# A nanobody interface on sigma-70 region 2 from Thermotoga

A phenylalanine on the target's first helix is the most distinctive residue of this site, lying between a pair of arginines and a tyrosine-rich helical face. The target was an RNA polymerase sigma-70 region 2 domain-containing protein from an unclassified Thermotoga, and the binder was a 123-residue nanobody. All structures and binding effects described here were computed, not measured.

Target sequence: MKSRTERNELFMKYIPLMRSTASRFWKKYKKKIMSYEDLYQTICYLFLYAYELWDPERGKFGPHLKNVLEYKLKAMMKGEKAPRSKEYPFSFLKPKYTLKEEVG

Starting nanobody: QVQLQESGGGLVQAGDSLRLSCAASGRSFIILEMGWFRQAPGKEREFVAASGVREKYADSVKGRFTISRNNAKNTVYLQMNSLKPEDTAVYYCVAEAYVRDPVTGQNSIGEYWGQGTQVTVSS

Computed backbone of the complex, before any changes:
Amino acid sequence: MKSRTERNELFMKYIPLMRSTASRFWKKYKKKIMSYEDLYQTICYLFLYAYELWDPERGKFGPHLKNVLEYKLKAMMKGEKAPRSKEYPFSFLKPKYTLKEEVG
Amino acid sequence: QVQLQESGGGLVQAGDSLRLSCAASGRSFIILEMGWFRQAPGKEREFVAASGVREKYADSVKGRFTISRNNAKNTVYLQMNSLKPEDTAVYYCVAEAYVRDPVTGQNSIGEYWGQGTQVTVSS
Repeated sequence: MKSRTERNELFMKYIPLMRSTASRFWKKYKKKIMSYEDLYQTICYLFLYAYELWDPERGKFGPHLKNVLEYKLKAMMKGEKAPRSKEYPFSFLKPKYTLKEEVG
Repeated sequence: QVQLQESGGGLVQAGDSLRLSCAASGRSFIILEMGWFRQAPGKEREFVAASGVREKYADSVKGRFTISRNNAKNTVYLQMNSLKPEDTAVYYCVAEAYVRDPVTGQNSIGEYWGQGTQVTVSS
């Protein structure tokens, strides 16, 4: 069953995947990214999002996390907000690559 | 390793509003979740609200309190509307953070607490 203890253990277990993902996106998109630290913070947030959505009966967490990281980071490279961000989108892009929020 | 500073507490009358703020600072940390607990005199500390992937609220404050977060500033806010005398308490900011120990280099997840800010609601 999902729990805060399990989530934190999985977080620690999947640090290598999160680091390698950060490295890949940094290497490919460095000119658009504010900093490596902002990118990595975004990836840590996406871990939490992936865990929230994860249904253990539908599959293993590893492949689920990998898919969420890939798809959501690509969407955010296009200027989308971090999932469920309400006031200040958690964004790792330099301002000129960030789409402005639409009124209403 | 992570310091939390609350602000915005005070004395108000029933029906009034207050906004609490809590900013996290320190070195080599990433905030995973931030939130609020409160403790009234002679009572145990109780959960109020938390902001992570989703917002969570204690039943006693749903509809009156709103939690929000500015991730770029590592700051969480608690908007408290329609305050009641029963809301009188010390409000503590709490954060769960991923930190790197500067001495050992080890990474861990820790729980950090502020010193608290007093909220007093008079009749």

Numbering runs sequentially along each chain and follows no antibody scheme. At the start, binder Leu32, Tyr98 and Ile109 converged on that phenylalanine, the target's Phe11. Each mutant was made by editing the incumbent, the best nanobody up to that point, and was compared with it.

## The Arg4 and Arg7 patch and its surroundings

With aspartate in place of Phe29 and serine in place of Glu33, both in CDR1, predicted affinity fell sharply. Phe29 had made no steady contact with the target, whereas Glu33 had formed salt bridges with the target's Arg4 and Arg7. The mutant could not be placed reliably on the target. Loss of the charge pairing was a plausible cause, although the two edits were not separated.

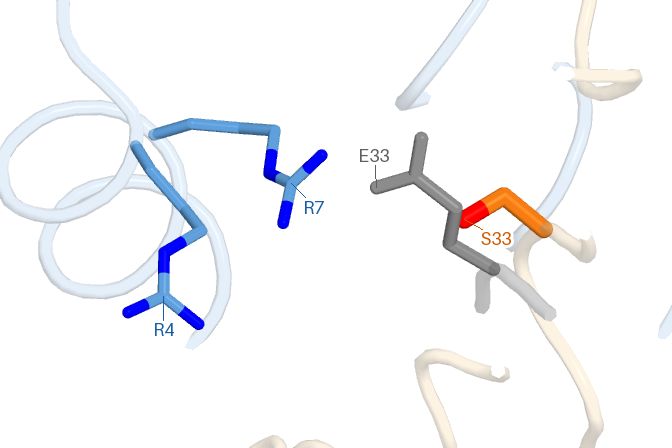
Serine in place of Glu33 beside target Arg4 and Arg7, with the old side chain gray, the new one orange and target residues blue. Each close-up shows one of several predicted models, with close polar atoms joined by dashes; the text counts only contacts that most of the models share.

Arginine in place of Glu33, as a single edit, had a strongly negative predicted effect. No dependable binding geometry emerged. The edit removed the acidic partner of the target's Arg4 and Arg7 and put a positive charge in its stead, probably turning attraction into repulsion.

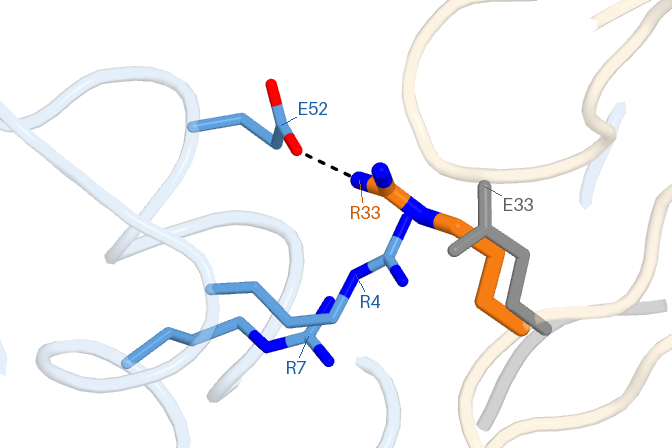
Arginine in place of Glu33, with target Arg4, Arg7 and Glu52.

A CDR3 mutant with tryptophan in place of Glu96 and serine in place of Ile109 was predicted to bind more weakly. Glu96 had lain against the target's Arg4, paired with both arginines and hydrogen-bonded to Asn8. Ile109 had covered the target's Asn8, Phe11 and Met12. The mutant's position was uncertain, and either the lost charge or the lost hydrophobic bulk could have been responsible.

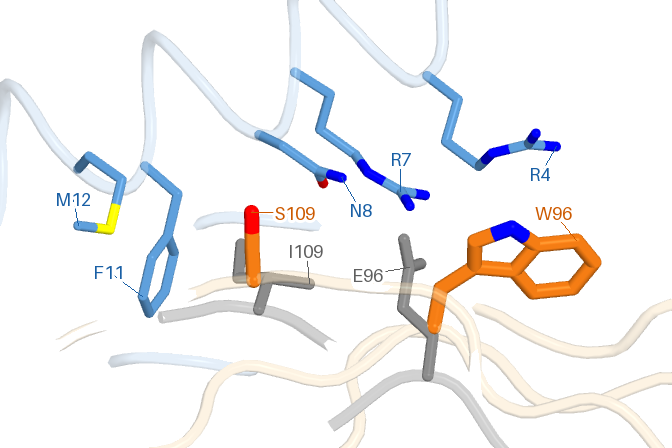
Tryptophan in place of Glu96 and serine in place of Ile109, with target Arg4, Arg7, Asn8, Phe11 and Met12.

Glycine in place of Ile109 greatly reduced predicted binding. Glycine had no side chain to lay over the target's Asn8, Phe11 and Met12, and no convincing complex was obtained. This suggested that the isoleucine's hydrophobic cover mattered, though glycine may also have loosened the loop.

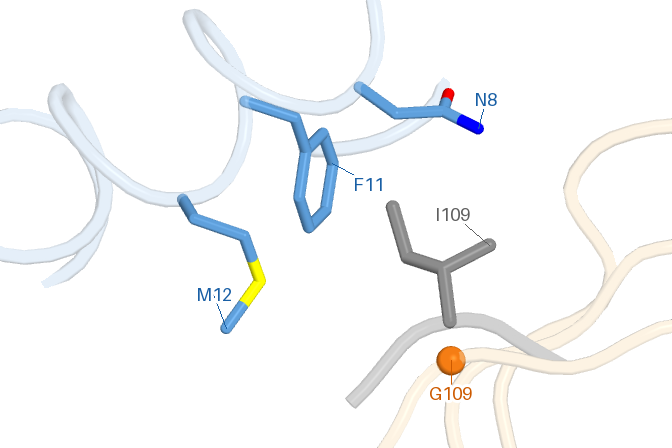
Glycine in place of Ile109, laid onto the incumbent's pose beside target Asn8, Phe11 and Met12.

## CDR3 along the Phe11 helix

Predicted affinity fell with aspartate in place of Glu55, in CDR2, and phenylalanine in place of Tyr98, in CDR3. Glu55 had no persistent partner, while Tyr98 had rested on the target's Phe11, Met12 and Ile15. Both edits were chemically conservative, yet the mutant had no well-defined orientation, and this pair alone could not show which was at fault.

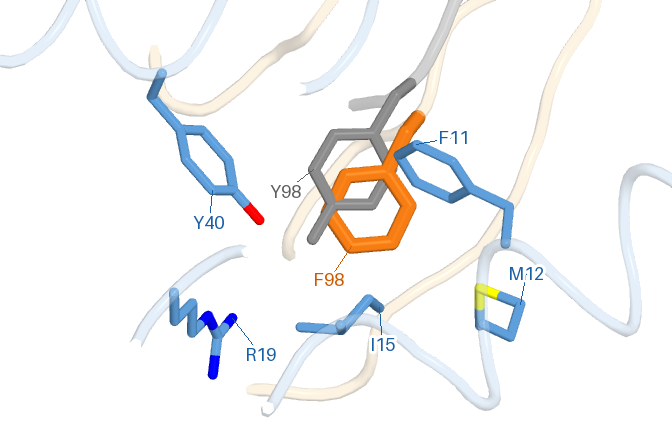
Phenylalanine in place of Tyr98, with target Phe11, Met12, Ile15, Arg19 and Tyr40.

Serine in place of Asn107, in CDR3, had a strongly positive predicted effect. Both side chains only grazed the target's Met12. The one new feature, binder Arg100 approaching target Arg19, brought like charges together and would not be expected to help. The contacts therefore did not explain the gain, although the smaller residue may have suited the loop's conformation. This mutant became the incumbent, and Ser107 was carried forward.

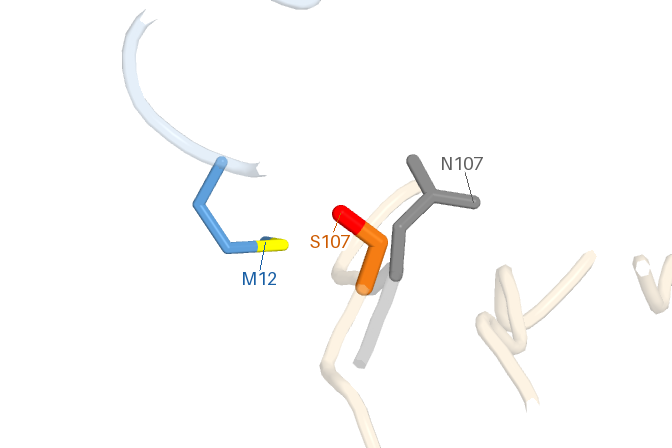
Serine in place of Asn107, next to target Met12.

With phenylalanine in place of Tyr98 as the only edit, the nanobody was predicted to bind far more weakly. The ring still met the target's Phe11 and Ile15 but no longer Met12, and binder Glu96 ceased to pack against target Arg4. The two residues differ only by a hydroxyl, which may have helped seat the ring and its loop, although no hydrogen bond from it to the target was identified.

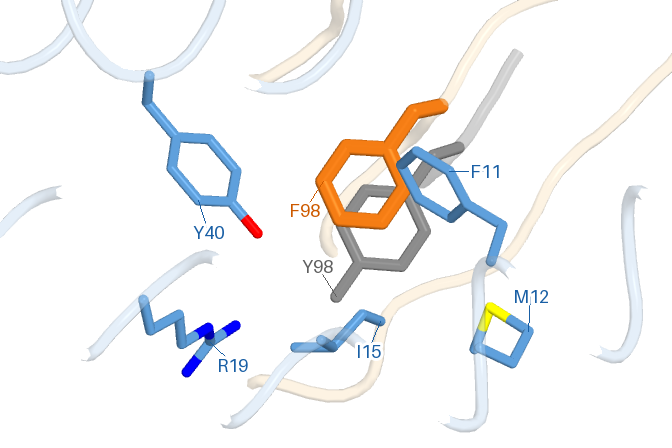
Phenylalanine in place of Tyr98, shown among target Phe11, Met12, Ile15, Arg19 and Tyr40.

Combining phenylalanine in place of Tyr98 with glutamate in place of Ser108 lowered predicted affinity steeply. Ser108 had only brushed the target's Met12, beside the surface occupied by Tyr98, and the mutant's contacts could not be assigned with confidence. The Tyr98 edit had been costly alone, so the glutamate's contribution remained unknown.

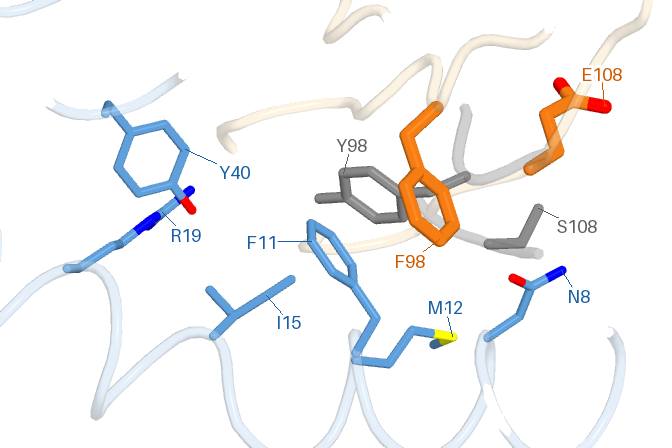
Phenylalanine in place of Tyr98 and glutamate in place of Ser108, with target Asn8, Phe11, Met12, Ile15, Arg19 and Tyr40.

## CDR2 and the neighbouring loops

For serine in place of Val53, in CDR2, the predicted effect was strongly negative. Valine had nestled against the target's Leu48, Tyr49 and Glu52, and the mutant found no reliable position. A small polar side chain was probably a poor match for the nonpolar surfaces of the leucine and tyrosine.

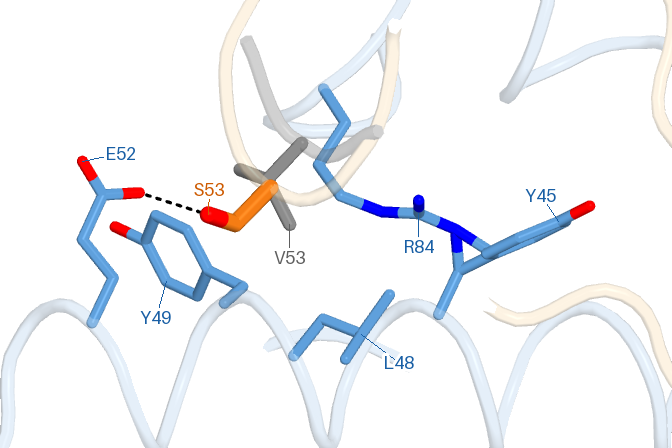
Serine in place of Val53, with target Tyr45, Leu48, Tyr49, Glu52 and Arg84.

Predicted binding was much reduced by glycine in place of Arg54 together with phenylalanine in place of Tyr98. Arg54 had lain against the target's Glu52 and formed a salt bridge with it, while sitting near the like-charged Arg84. The mutant lacked both this side chain and the Tyr98 hydroxyl, and gave no trustworthy complex. The Tyr98 edit could have accounted for the loss by itself.

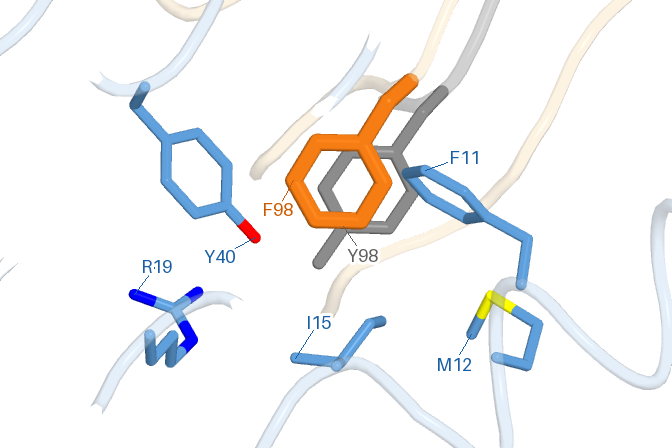
Phenylalanine in place of Tyr98, with target Phe11, Met12, Ile15 and their neighbours.

Lysine in place of Gln106, in CDR3, left predicted binding essentially unchanged. Neither residue held a lasting contact with the target, which probably explained why the added charge was tolerated. Binder Asn71, in the framework, gained a contact with target Phe90 without evident benefit. The incumbent was retained.

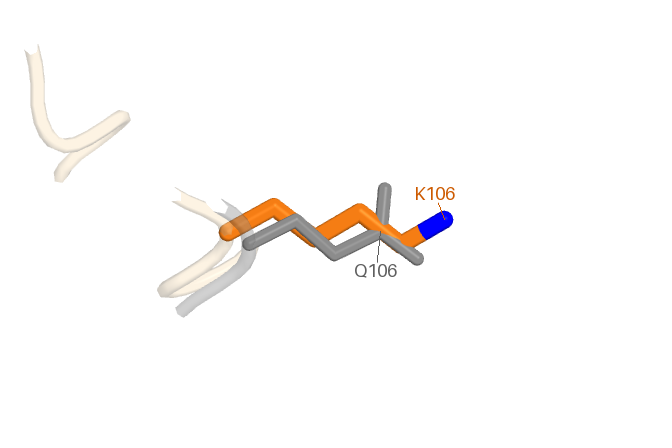
Lysine in place of Gln106, with no target residue near enough to be drawn.

A mutant with arginine in place of Glu33 and arginine in place of Gly52 was predicted to bind much more weakly. Binder Gly52 had made only marginal contact with the target's Tyr45, whereas the other edit again reversed the charge facing target Arg4 and Arg7. No credible arrangement was found. Since that reversal had been damaging alone, the result said little about position 52.

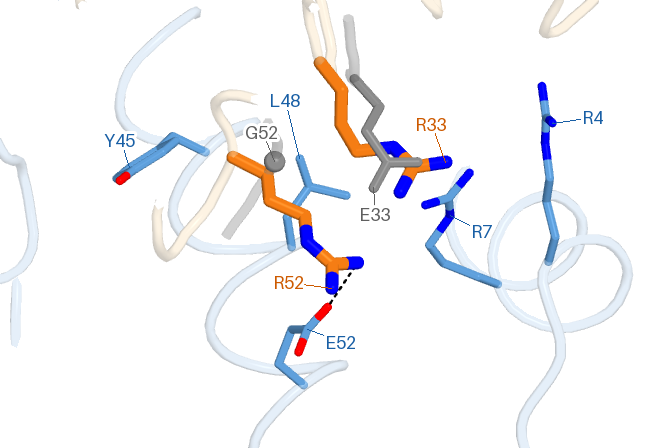
Arginine in place of both Glu33 and Gly52, with target Arg4, Arg7, Tyr45, Leu48 and Glu52.

Glutamine in place of Glu33 with lysine in place of Val53 caused a large fall in predicted affinity. Glutamine kept the shape of glutamate but could not form salt bridges with the target's arginines, and lysine brought a long, charged side chain to the target's Leu48 and Tyr49. The mutant's placement was unresolved, and either edit may have contributed.

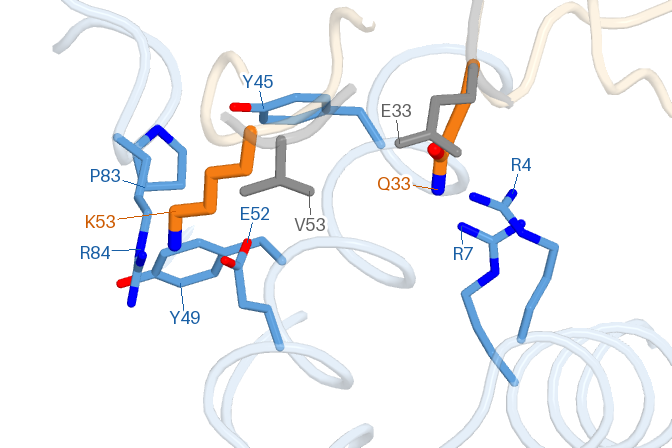
Lysine in place of Val53 and glutamine in place of Glu33, laid onto the incumbent's pose with target Arg4, Arg7, Tyr45, Tyr49, Glu52 and Arg84.

Glycine in place of Arg54, taken alone, reduced predicted binding. The position lost all steady contact, including its packing and salt bridge with the target's Glu52. Those losses apparently outweighed any relief from removing a positive charge near target Arg84.

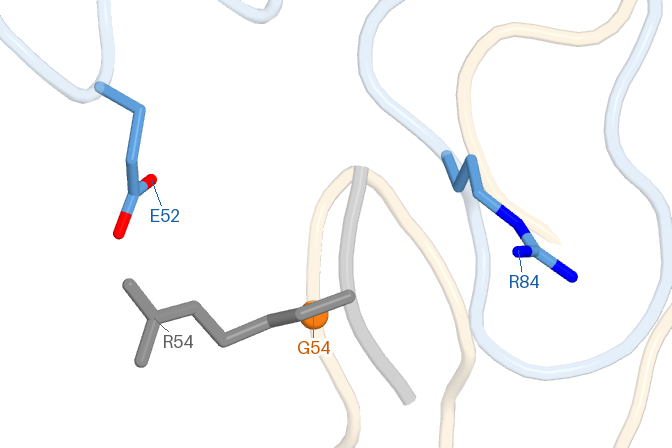
Glycine in place of Arg54, with target Glu52 and Arg84.

With arginine in place of Gly52 and tyrosine in place of Arg54, predicted affinity rose. Binder Arg52, like the glycine, scarcely reached the target's Tyr45. Tyr54 gave up the salt bridge but packed against both target Glu52 and Arg84, suggesting that a neutral ring could fill this space without charge repulsion.

The nanobody also shifted on the target. Binder Glu55 gained a salt bridge to target Arg84, binder Val53 reached target Tyr45, and the binder's framework Arg19 hydrogen-bonded to target Tyr88, while binder Ile109 lost touch with target Phe11. Neither edit could be credited alone, and both were carried forward in the new incumbent.

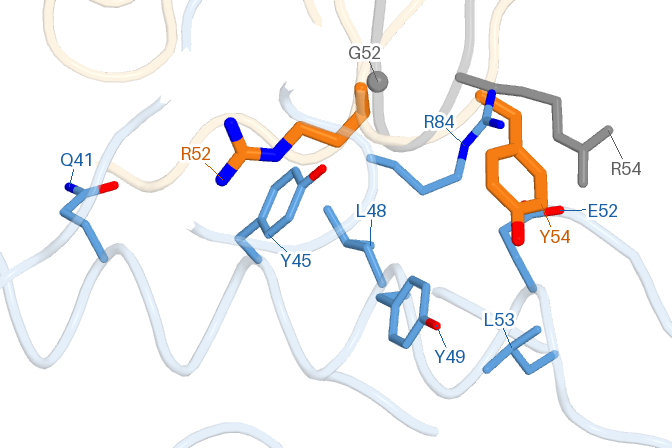
Tyrosine in place of Arg54 and arginine in place of Gly52, with target Tyr45, Leu48, Tyr49, Glu52 and Arg84.

## The hydrophobic surface around Phe11

On this background, phenylalanine in place of Tyr98 had a large negative predicted effect. Tyrosine had still spanned the target's Phe11, Met12 and Ile15 after the shift, and the mutant could not be positioned with confidence. The preference for the hydroxyl thus appeared to survive the CDR2 changes.

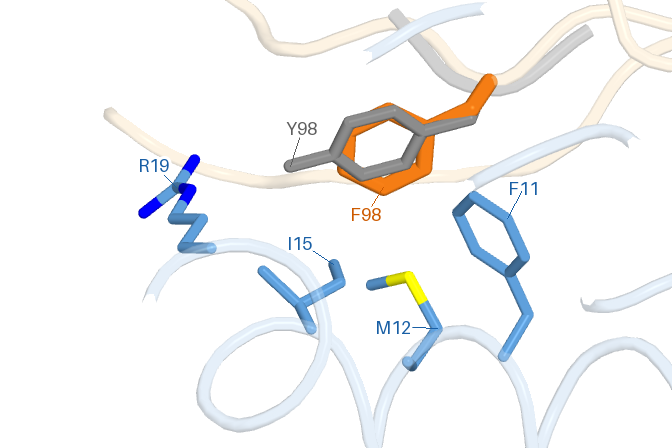
Phenylalanine in place of Tyr98, with target Phe11, Met12, Ile15 and Arg19.

Glycine in place of Tyr54 plus phenylalanine in place of Tyr98 reduced predicted binding severely. The first edit removed the ring lying on the target's Glu52 and Arg84, and the second altered the ring on the Phe11 helix. No settled complex resulted, and the glycine's share of the loss could not be determined.

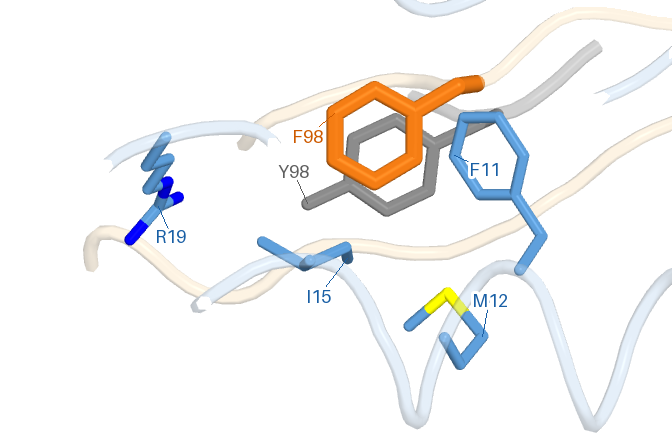
Phenylalanine in place of Tyr98, beside target Phe11, Met12, Ile15 and Arg19.

The mutant carrying phenylalanine in place of Tyr98 and lysine in place of Gln106 was predicted to bind far more weakly. Its interface was poorly defined. Gln106 had no regular target partner and had tolerated lysine earlier, so the edit facing the target's Phe11, Met12 and Ile15 was the likelier cause.

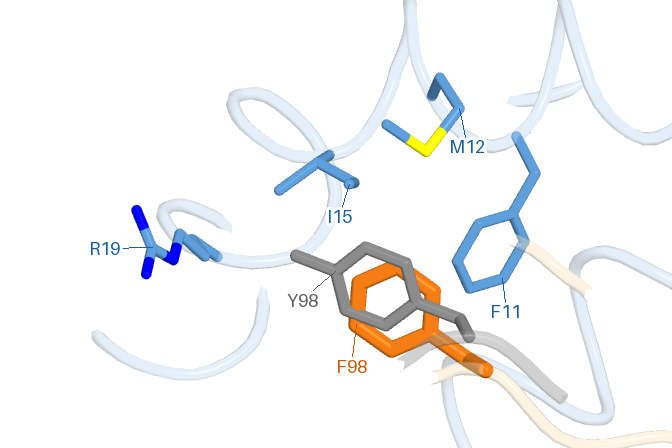
Phenylalanine in place of Tyr98, drawn with target Phe11, Met12, Ile15 and Arg19.

Predicted affinity dropped sharply with serine in place of Ile30 and glycine in place of Leu32. In CDR1, Ile30 had fitted against the target's Phe11, Tyr40, Gln41 and Cys44, and Leu32 had also pressed on Phe11. The mutant lacked a reliable binding mode, probably because so much hydrophobic bulk was removed, although the two edits were not tested separately.

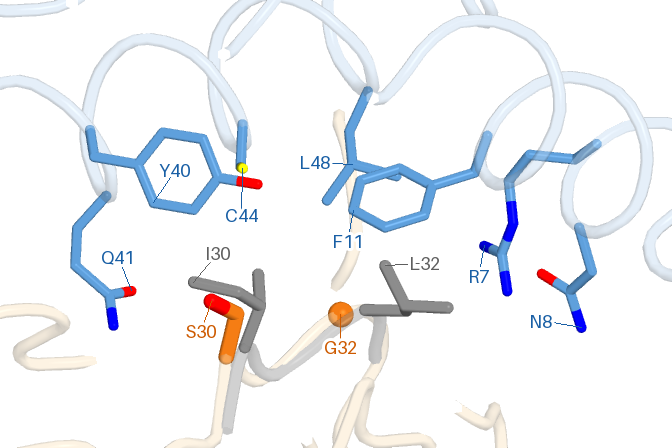
Serine in place of Ile30 and glycine in place of Leu32, laid onto the incumbent's pose with target Phe11, Tyr40, Gln41, Cys44 and nearby residues.

## The whole complex

The best design carried arginine in place of Gly52, tyrosine in place of Arg54 and serine in place of Asn107. It was predicted to bind far more tightly than the starting nanobody, with moderate confidence in the modelled interface.

Final nanobody: QVQLQESGGGLVQAGDSLRLSCAASGRSFIILEMGWFRQAPGKEREFVAASRVYEKYADSVKGRFTISRNNAKNTVYLQMNSLKPEDTAVYYCVAEAYVRDPVTGQSSIGEYWGQGTQVTVSS

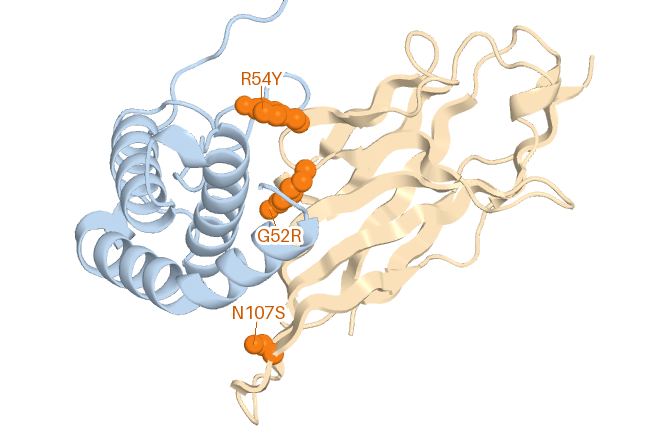
The final complex, with the target pale blue, the binder pale orange and the side chains that differ from the start as orange spheres.

## What the predictions favored

Around the target's Phe11, Met12 and Ile15, the predictions favored substantial hydrophobic side chains: binder Ile30, Leu32, Ile109 and specifically tyrosine at 98. At the basic patch they favored acids, with binder Glu33 ultimately paired to target Arg7 and Glu96 to both Arg4 and Arg7. The evidence for Ile30, Leu32 and Glu96 came only from contacts and double edits.

On the CDR2 side, they favored nonpolar Val53 against the target's Leu48 and Tyr49, and Tyr54, introduced together with Arg52, against the target's Glu52 and Arg84. Binder Glu55 paired with that arginine, and framework residues met the target's Glu87, Tyr88 and Phe90, although those framework contacts were not tested by editing. Serine was preferred to asparagine at binder position 107 for unclear reasons, and position 106 tolerated lysine.

The predictions argued against removing or reversing the negative charge facing the target's arginine pair, making binder position 53 polar, cutting positions 54 or 109 back to glycine, and removing the hydroxyl of Tyr98.